User: How does an antibody grip a surface that mixes exposed hydrophobic groups, polar side chains and bare backbone? The target is bacterial thioredoxin, and the binder is an antibody Fv.

Target sequence: MSDKAVELNDDNFEESIKSGKVVLVDFWAEWCGPCKMLTPIIDELAKDFEGKAIISKVNVDNSPNIAQKYSIRSIPSILFFKDGNVEEQMVGVVPKEEITKTINDLM

Starting binder: VH: QVQLQQPGAELVQPGTSVRLSCKASGYTSTYSFTHWVKQRPGQGLEWIGEILTNKGNTNYNEKFKTKATLTVDKSSSTAYMQLSSLTSEDSAVYYCTRGKLFRGYLQYWGQGTLVTVSA VL: DIQMTQSPASLSASVGETVTITCRASGNIYGYLAWYQQKQGKSPQLLVYNADELEDGVPSRFSGSESGTQYSLKINSLQPEDFGSYYCQHFGGEALTFGSGTKLELK

The predicted pose of the binder on its target:
Amino acid sequence: MSDKAVELNDDNFEESIKSGKVVLVDFWAEWCGPCKMLTPIIDELAKDFEGKAIISKVNVDNSPNIAQKYSIRSIPSILFFKDGNVEEQMVGVVPKEEITKTINDLM
Amino acid sequence: QVQLQQPGAELVQPGTSVRLSCKASGYTSTYSFTHWVKQRPGQGLEWIGEILTNKGNTNYNEKFKTKATLTVDKSSSTAYMQLSSLTSEDSAVYYCTRGKLFRGYLQYWGQGTLVTVSA
Amino acid sequence: DIQMTQSPASLSASVGETVTITCRASGNIYGYLAWYQQKQGKSPQLLVYNADELEDGVPSRFSGSESGTQYSLKINSLQPEDFGSYYCQHFGGEALTFGSGTKLELK
Repeated sequence: MSDKAVELNDDNFEESIKSGKVVLVDFWAEWCGPCKMLTPIIDELAKDFEGKAIISKVNVDNSPNIAQKYSIRSIPSILFFKDGNVEEQMVGVVPKEEITKTINDLM
Repeated sequence: QVQLQQPGAELVQPGTSVRLSCKASGYTSTYSFTHWVKQRPGQGLEWIGEILTNKGNTNYNEKFKTKATLTVDKSSSTAYMQLSSLTSEDSAVYYCTRGKLFRGYLQYWGQGTLVTVSA
Repeated sequence: DIQMTQSPASLSASVGETVTITCRASGNIYGYLAWYQQKQGKSPQLLVYNADELEDGVPSRFSGSESGTQYSLKINSLQPEDFGSYYCQHFGGEALTFGSGTKLELK
């Protein structure tokens, strides 16, 4: 399902966002119905950007301190990182085209 | 039980400022957004803004950015809203409210503070 | 910003009637909509979240639905305690946006 995206947690998050690539982070939870609408989009992006950008996810129930650090109020939320810094944010379900454009603009 | 306590009323002069309080009790988590909502007599609800209670990060409705300032005191579990340069348009009930973590919608509401701006 | 157009502004009904209150979003909000009830002189109370999910303790005579950008709150078999004001609210963006409200009065 969303197995294509890299799972991030307390152990690997900081390293990943400082990788030098654009990092997309999808904040989600099992109880979040709208999050499941993003899953096929995130899987397509993971394939499209393989080797070019890191397409990842954070489960907010498993890693609440990461969500708290970035002031996530509601899910789904998508953060775009470059060199450890948040460059863009999208809240809610967003079309693939907007996400793709944002990744390309930040690369 | 989760409760948000607000003073019942504030009578204030035009051109001054007032600071409204919202004291939280019954919570087991320090991570939450406290929101503020304005309701003029006989009118609807307007979202003013929000503040993250453990870090103080804020997000404002653009309409209120110069009117309202949100702060928190973590040690007393109290959020504050300061309203500046008061006019009669600021006479309203002001609610504080919170939701469950990451949900986005507003589950818990204070009883509201009636602010009356009069000469 | 998304604007919420709520109708009707007021509604008179008798106990036992079924009523429907509507909110239309100015753009796609993907079910990020809540409904609140406010009785005279009281704080708002959450009824429905995520367009169609009932808050715990809310009677099953309340139901929410979504069709495109239109959201409806239906109250079957009105009870005396159901009279008051109702507000929809969009919560899926940077700002939270309330509808203008519907005052439900006893005929």

Advisor: It has to cover the greasy patches while replacing the hydrogen bonds that polar groups lose with water. All structures and outcomes here are computed, not measured. Binder residues carry H: or L: for heavy or light chain, numbered sequentially along each, and target residues have no prefix. The parent is the best design so far.

User: H:Gly104 grazes Arg73 and Ser74. How does a design with H:glycine 104 to asparagine compare with the parent?

Advisor: Its predicted affinity is far lower. No reliable pose emerges, but this loop may need glycine's small size or backbone freedom.

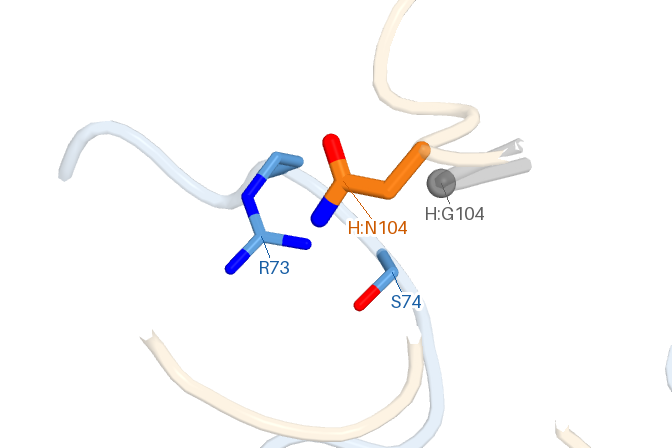
H:glycine 104 to asparagine near Arg73 and Ser74, overlaid on the parent's pose, with old side chains gray, new ones orange and target residues blue. Each close-up shows one of several predicted models, with close polar atoms joined by dashes; the description keeps to bonds found in a majority of the models.

User: H:Phe33 lies against Ser71, Ile72 and Arg73, and H:Asn54 hydrogen-bonds to Gln68. Is binding tighter or looser with H:phenylalanine 33 to tryptophan and H:asparagine 54 to lysine?

Advisor: Much looser, as modelled, with no dependable pose. The larger ring could crowd the target, or lysine could suit Gln68 poorly.

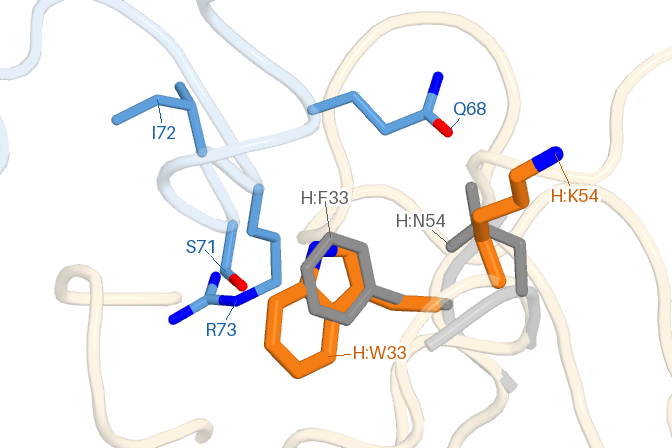
H:phenylalanine 33 to tryptophan and H:asparagine 54 to lysine, overlaid beside Gln68, Ser71, Ile72 and Arg73.

User: L:Ala95 only brushes Arg73. Would L:alanine 95 to threonine help engagement?

Advisor: No, it is expected to hinder it severely. The pose becomes uncertain. So faint a contact explains little, though a branched side chain might distort the loop holding Arg73.

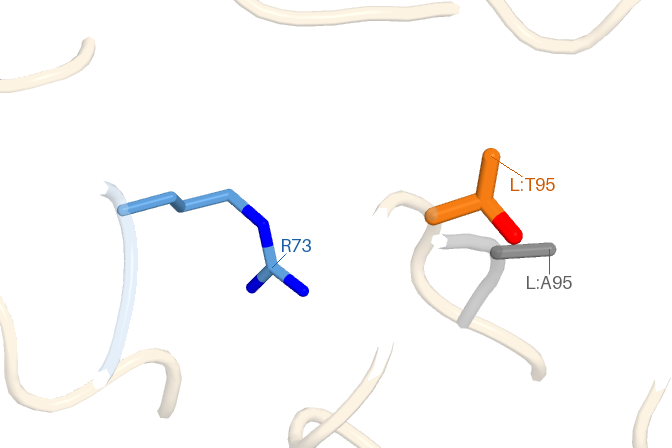
L:alanine 95 to threonine beside Arg73.

User: H:Arg103 rests on Trp31, and L:Tyr30 on Val93. How do H:arginine 103 to leucine and L:tyrosine 30 to proline affect the favourability of binding?

Advisor: It falls steeply in the prediction, leaving no trustworthy pose. Leucine cannot offer tryptophan a cation, and proline removes a ring while constraining the backbone. Either could matter.

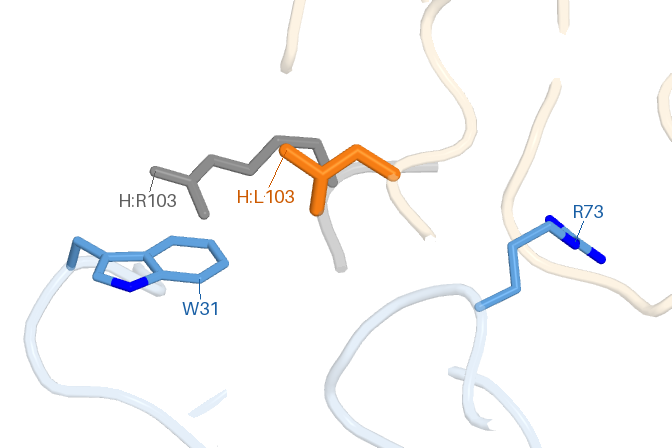
H:arginine 103 to leucine, overlaid near Trp31 and Arg73.

User: H:Tyr31 packs against Gln68 and hydrogen-bonds to the Ile72 backbone, while H:Leu52 skims Gln68 and Ser71. Which way do H:tyrosine 31 to phenylalanine and H:leucine 52 to methionine shift affinity?

Advisor: Sharply downward, by prediction, with no settled pose. Phenylalanine keeps a bulky ring without its polar tip, and methionine changes the neighbouring shape, but the cause is unresolved.

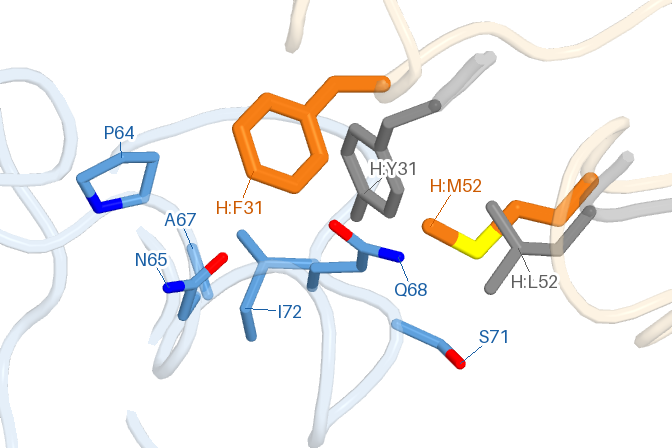
H:tyrosine 31 to phenylalanine and H:leucine 52 to methionine near Gln68, Ser71 and Ile72.

User: L:Tyr30 touches Val93, and the L:Gly93 backbone hydrogen-bonds to Arg73. Would L:tyrosine 30 to tryptophan with L:glycine 93 to glutamine strengthen binding?

Advisor: No, predicted binding weakens greatly, and the pose is unreliable. Tryptophan may be too large, or replacing glycine may reshape the backbone that meets Arg73.

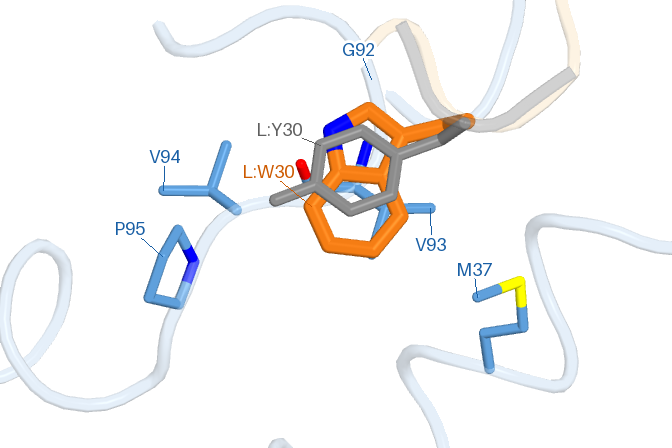
L:tyrosine 30 to tryptophan, overlaid near Met37, Val93 and Pro95.

User: H:Phe33 covers Ser71 through Arg73, and the L:Phe91 backbone bonds to Arg73. How does affinity compare after H:phenylalanine 33 to glutamine and L:phenylalanine 91 to tryptophan?

Advisor: Computed affinity is far lower, without a credible pose. H:Phe33 may supply a ring of just the size that fits, although both its replacements come with another edit.

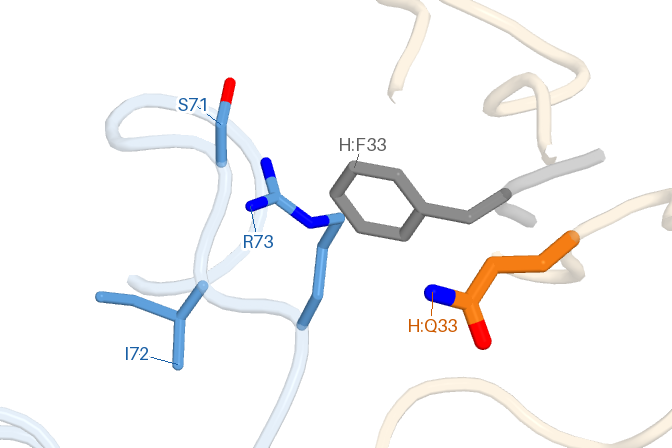
H:phenylalanine 33 to glutamine beside Ser71, Ile72 and Arg73.

User: Take the residues meeting Val93 and Arg73 again. Is L:tyrosine 30 to threonine with L:glycine 93 to threonine tighter or looser?

Advisor: Far looser in the model, with no firm placement. Threonine may fall short of Val93 or strain the glycine's loop, and this pairing cannot separate the two.

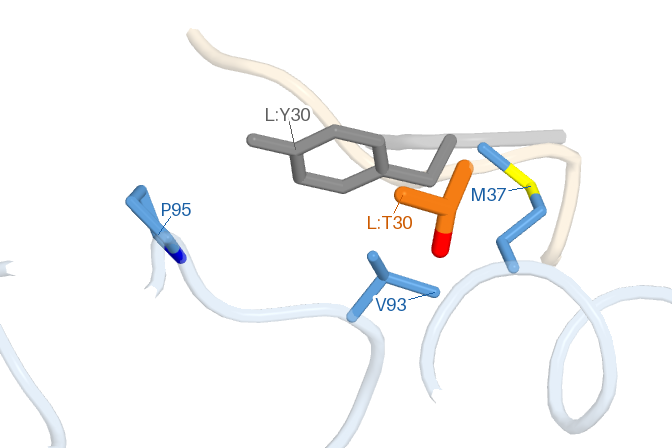
L:tyrosine 30 to threonine, overlaid near Met37, Val93 and Pro95.

User: H:Glu50 forms a salt bridge with Arg73, and the L:Glu94 backbone hydrogen-bonds to that arginine. Would H:glutamate 50 to tryptophan and L:glutamate 94 to phenylalanine help?

Advisor: No, they should hinder engagement badly, and no convincing pose is predicted. Losing the salt bridge is a plausible cause, since an enclosed arginine benefits from a countercharge, but two added rings could also crowd it.

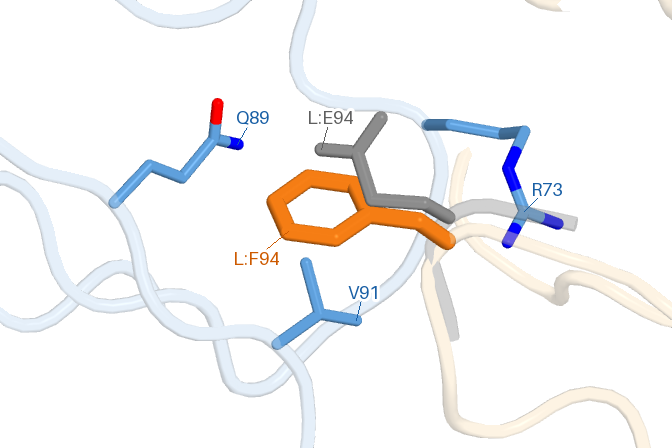
L:glutamate 94 to phenylalanine near Arg73, Gln89 and Val91.

User: H:Asn54 bonds to Gln68. H:Phe102 nestles among Trp31, Val60, Ala67 and Ile72, pairing backbones with Ile75. What do H:asparagine 54 to threonine and H:phenylalanine 102 to glutamine do to favourability?

Advisor: Predicted favourability drops greatly, and the pose is unresolved. A polar amide probably suits that hydrophobic pocket poorly, though threonine may contribute.

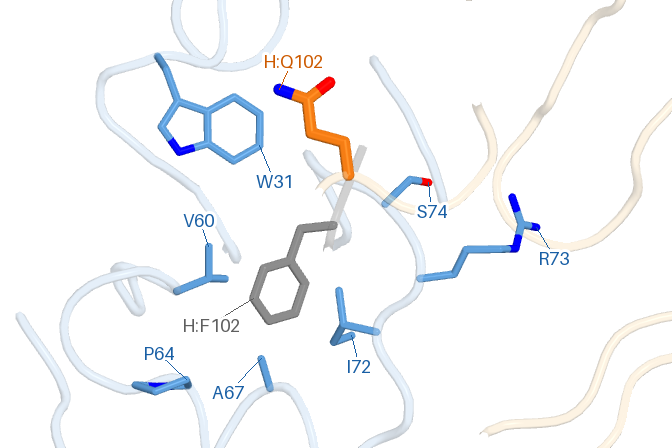
H:phenylalanine 102 to glutamine among Trp31, Val60, Ala67 and Ile72.

User: H:Tyr31 meets Gln68 and the Ile72 backbone. L:Tyr32 lies on Pro34, Pro76 and Gly92 and bonds to the Ile75 backbone. Which way does affinity move with H:tyrosine 31 to asparagine and L:tyrosine 32 to glutamine?

Advisor: Upward, by prediction, and this design becomes the parent. H:Asn31 just grazes Gln68, and L:Gln32 touches Pro34. Both tyrosines' hydrogen bonds disappear, while H:Phe102 gains Pro64 and L:Leu96 gains Arg73. Smaller residues may let the binder settle differently, but neither edit can be credited alone.

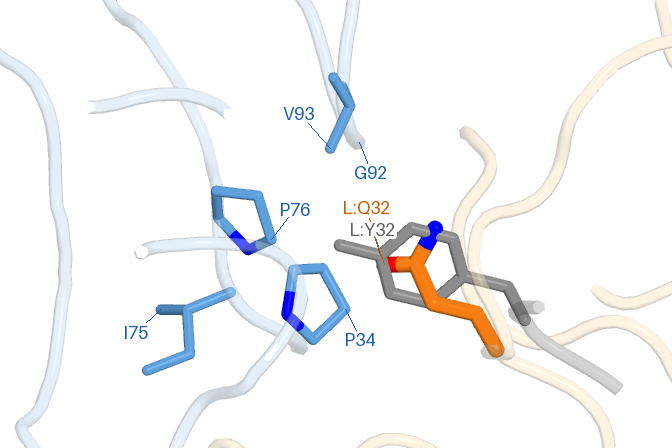
L:tyrosine 32 to glutamine near Pro34, Ile75, Pro76 and Gly92.

User: H:Leu52 now leans on Gln68, and H:Arg103 on Trp31. Would H:leucine 52 to glycine and H:arginine 103 to tyrosine strengthen binding?

Advisor: No, it is predicted to weaken, so the parent stays. H:Tyr103 still meets Trp31, but H:Gly52 makes no lasting contact. H:Asn31 settles onto Gln68, and H:Phe102 trades Pro64 for Ile75. The hydrogen bonds from H:Asn54 to Gln68 and L:Phe91 to Arg73 vanish, suggesting that the interface shifts and loosens.

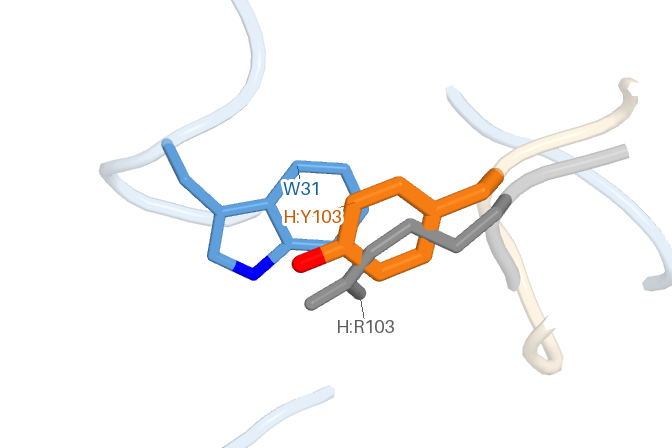
H:arginine 103 to tyrosine beside Trp31.

User: L:Gln32 sits against Pro34. How does L:glutamine 32 to methionine compare with the parent?

Advisor: Predicted affinity is higher, and the edit carries forward. L:Met32 packs against Gly92. A flexible, nonpolar chain probably suits this proline-lined patch, covering it without the cost of stripping water from an amide.

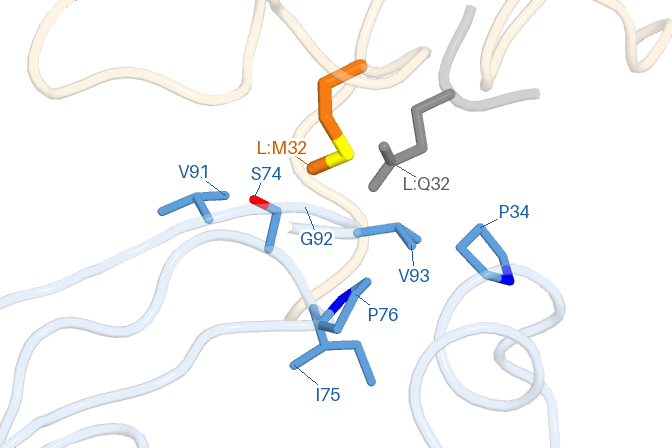
L:glutamine 32 to methionine near Pro34, Pro76 and Gly92.

User: H:Phe33 contacts Ser71 through Arg73, and H:Gly104 now pairs backbones with Arg73. Tighter or looser with H:phenylalanine 33 to tryptophan and H:glycine 104 to arginine?

Advisor: Much looser, as computed, with no reliable pose. Both add bulk near Arg73, and arginine adds like charge. This fits the earlier suggestion that H:Gly104 has little room, without isolating it.

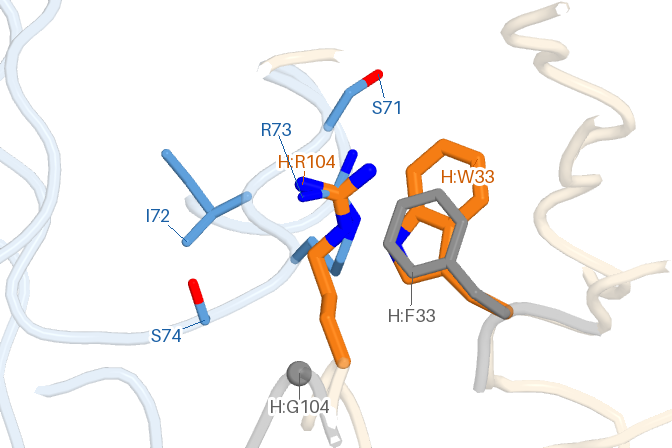
H:phenylalanine 33 to tryptophan and H:glycine 104 to arginine, overlaid beside Ser71, Ile72, Arg73 and Ser74.

User: H:Asn31 grazes Gln68, and the L:Glu94 backbone bonds to Arg73. Would H:asparagine 31 to tyrosine and L:glutamate 94 to lysine help engagement?

Advisor: Yes, they are predicted to help, making this the parent. H:Tyr31 packs against Gln68 and Ser71 and regains the Ile72 backbone bond. L:Lys94 keeps the bond to Arg73 despite the reversed charge, as a backbone contact can. H:Lys55 gains hydrogen bonds to the Gln68 and Lys69 backbones, while H:Asn54 loses its bond. H:Leu52 moves from Gln68 to Ser71, which H:Phe33 leaves. The restored tyrosine may explain the gain, but lysine could share in it.

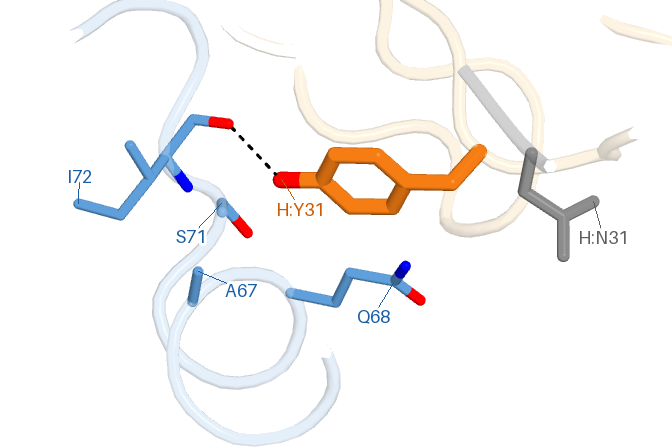
H:asparagine 31 to tyrosine near Ala67, Gln68, Ser71 and Ile72.

User: Which design is best overall?

Advisor: That latest one, with a confidently modelled interface and far better predicted binding than the start. Its net edits are L:tyrosine 32 to methionine and L:glutamate 94 to lysine.

Final binder: VH: QVQLQQPGAELVQPGTSVRLSCKASGYTSTYSFTHWVKQRPGQGLEWIGEILTNKGNTNYNEKFKTKATLTVDKSSSTAYMQLSSLTSEDSAVYYCTRGKLFRGYLQYWGQGTLVTVSA VL: DIQMTQSPASLSASVGETVTITCRASGNIYGMLAWYQQKQGKSPQLLVYNADELEDGVPSRFSGSESGTQYSLKINSLQPEDFGSYYCQHFGGKALTFGSGTKLELK

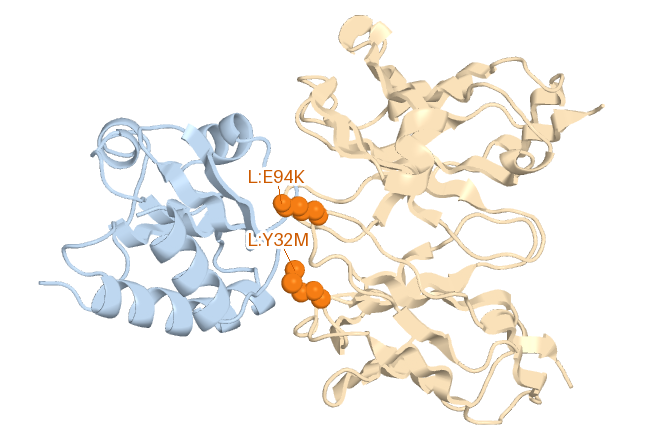
The final complex, with the target pale blue, the binder pale orange and side chains differing from the start as orange spheres.

User: What does this target want from a binder?

Advisor: The predictions favor an aromatic anchor, H:Phe102, in the pocket by Trp31 and Ile72, with H:Arg103 alongside Trp31. They favor surrounding Arg73 with an acid at H:Glu50, a modest ring at H:Phe33 and the backbones of L:Gly93 and L:Lys94.

Along Gln68 to Ile72, the favored design offers hydrogen-bonding side chains at H:Tyr31, H:Lys55 and H:Asn57, with nonpolar packing from H:Leu52. It covers Pro34 and Gly92 with flexible, hydrophobic L:Met32, and Met37 and Val93 with aromatic L:Tyr30.

The clearest thing to avoid is enlarging H:Gly104 or L:Ala95 beside Arg73, since single edits there sharply lower predicted binding. Making the anchor polar, removing the salt bridge or replacing L:Gly93 also looks unfavorable, though that evidence comes only from paired edits.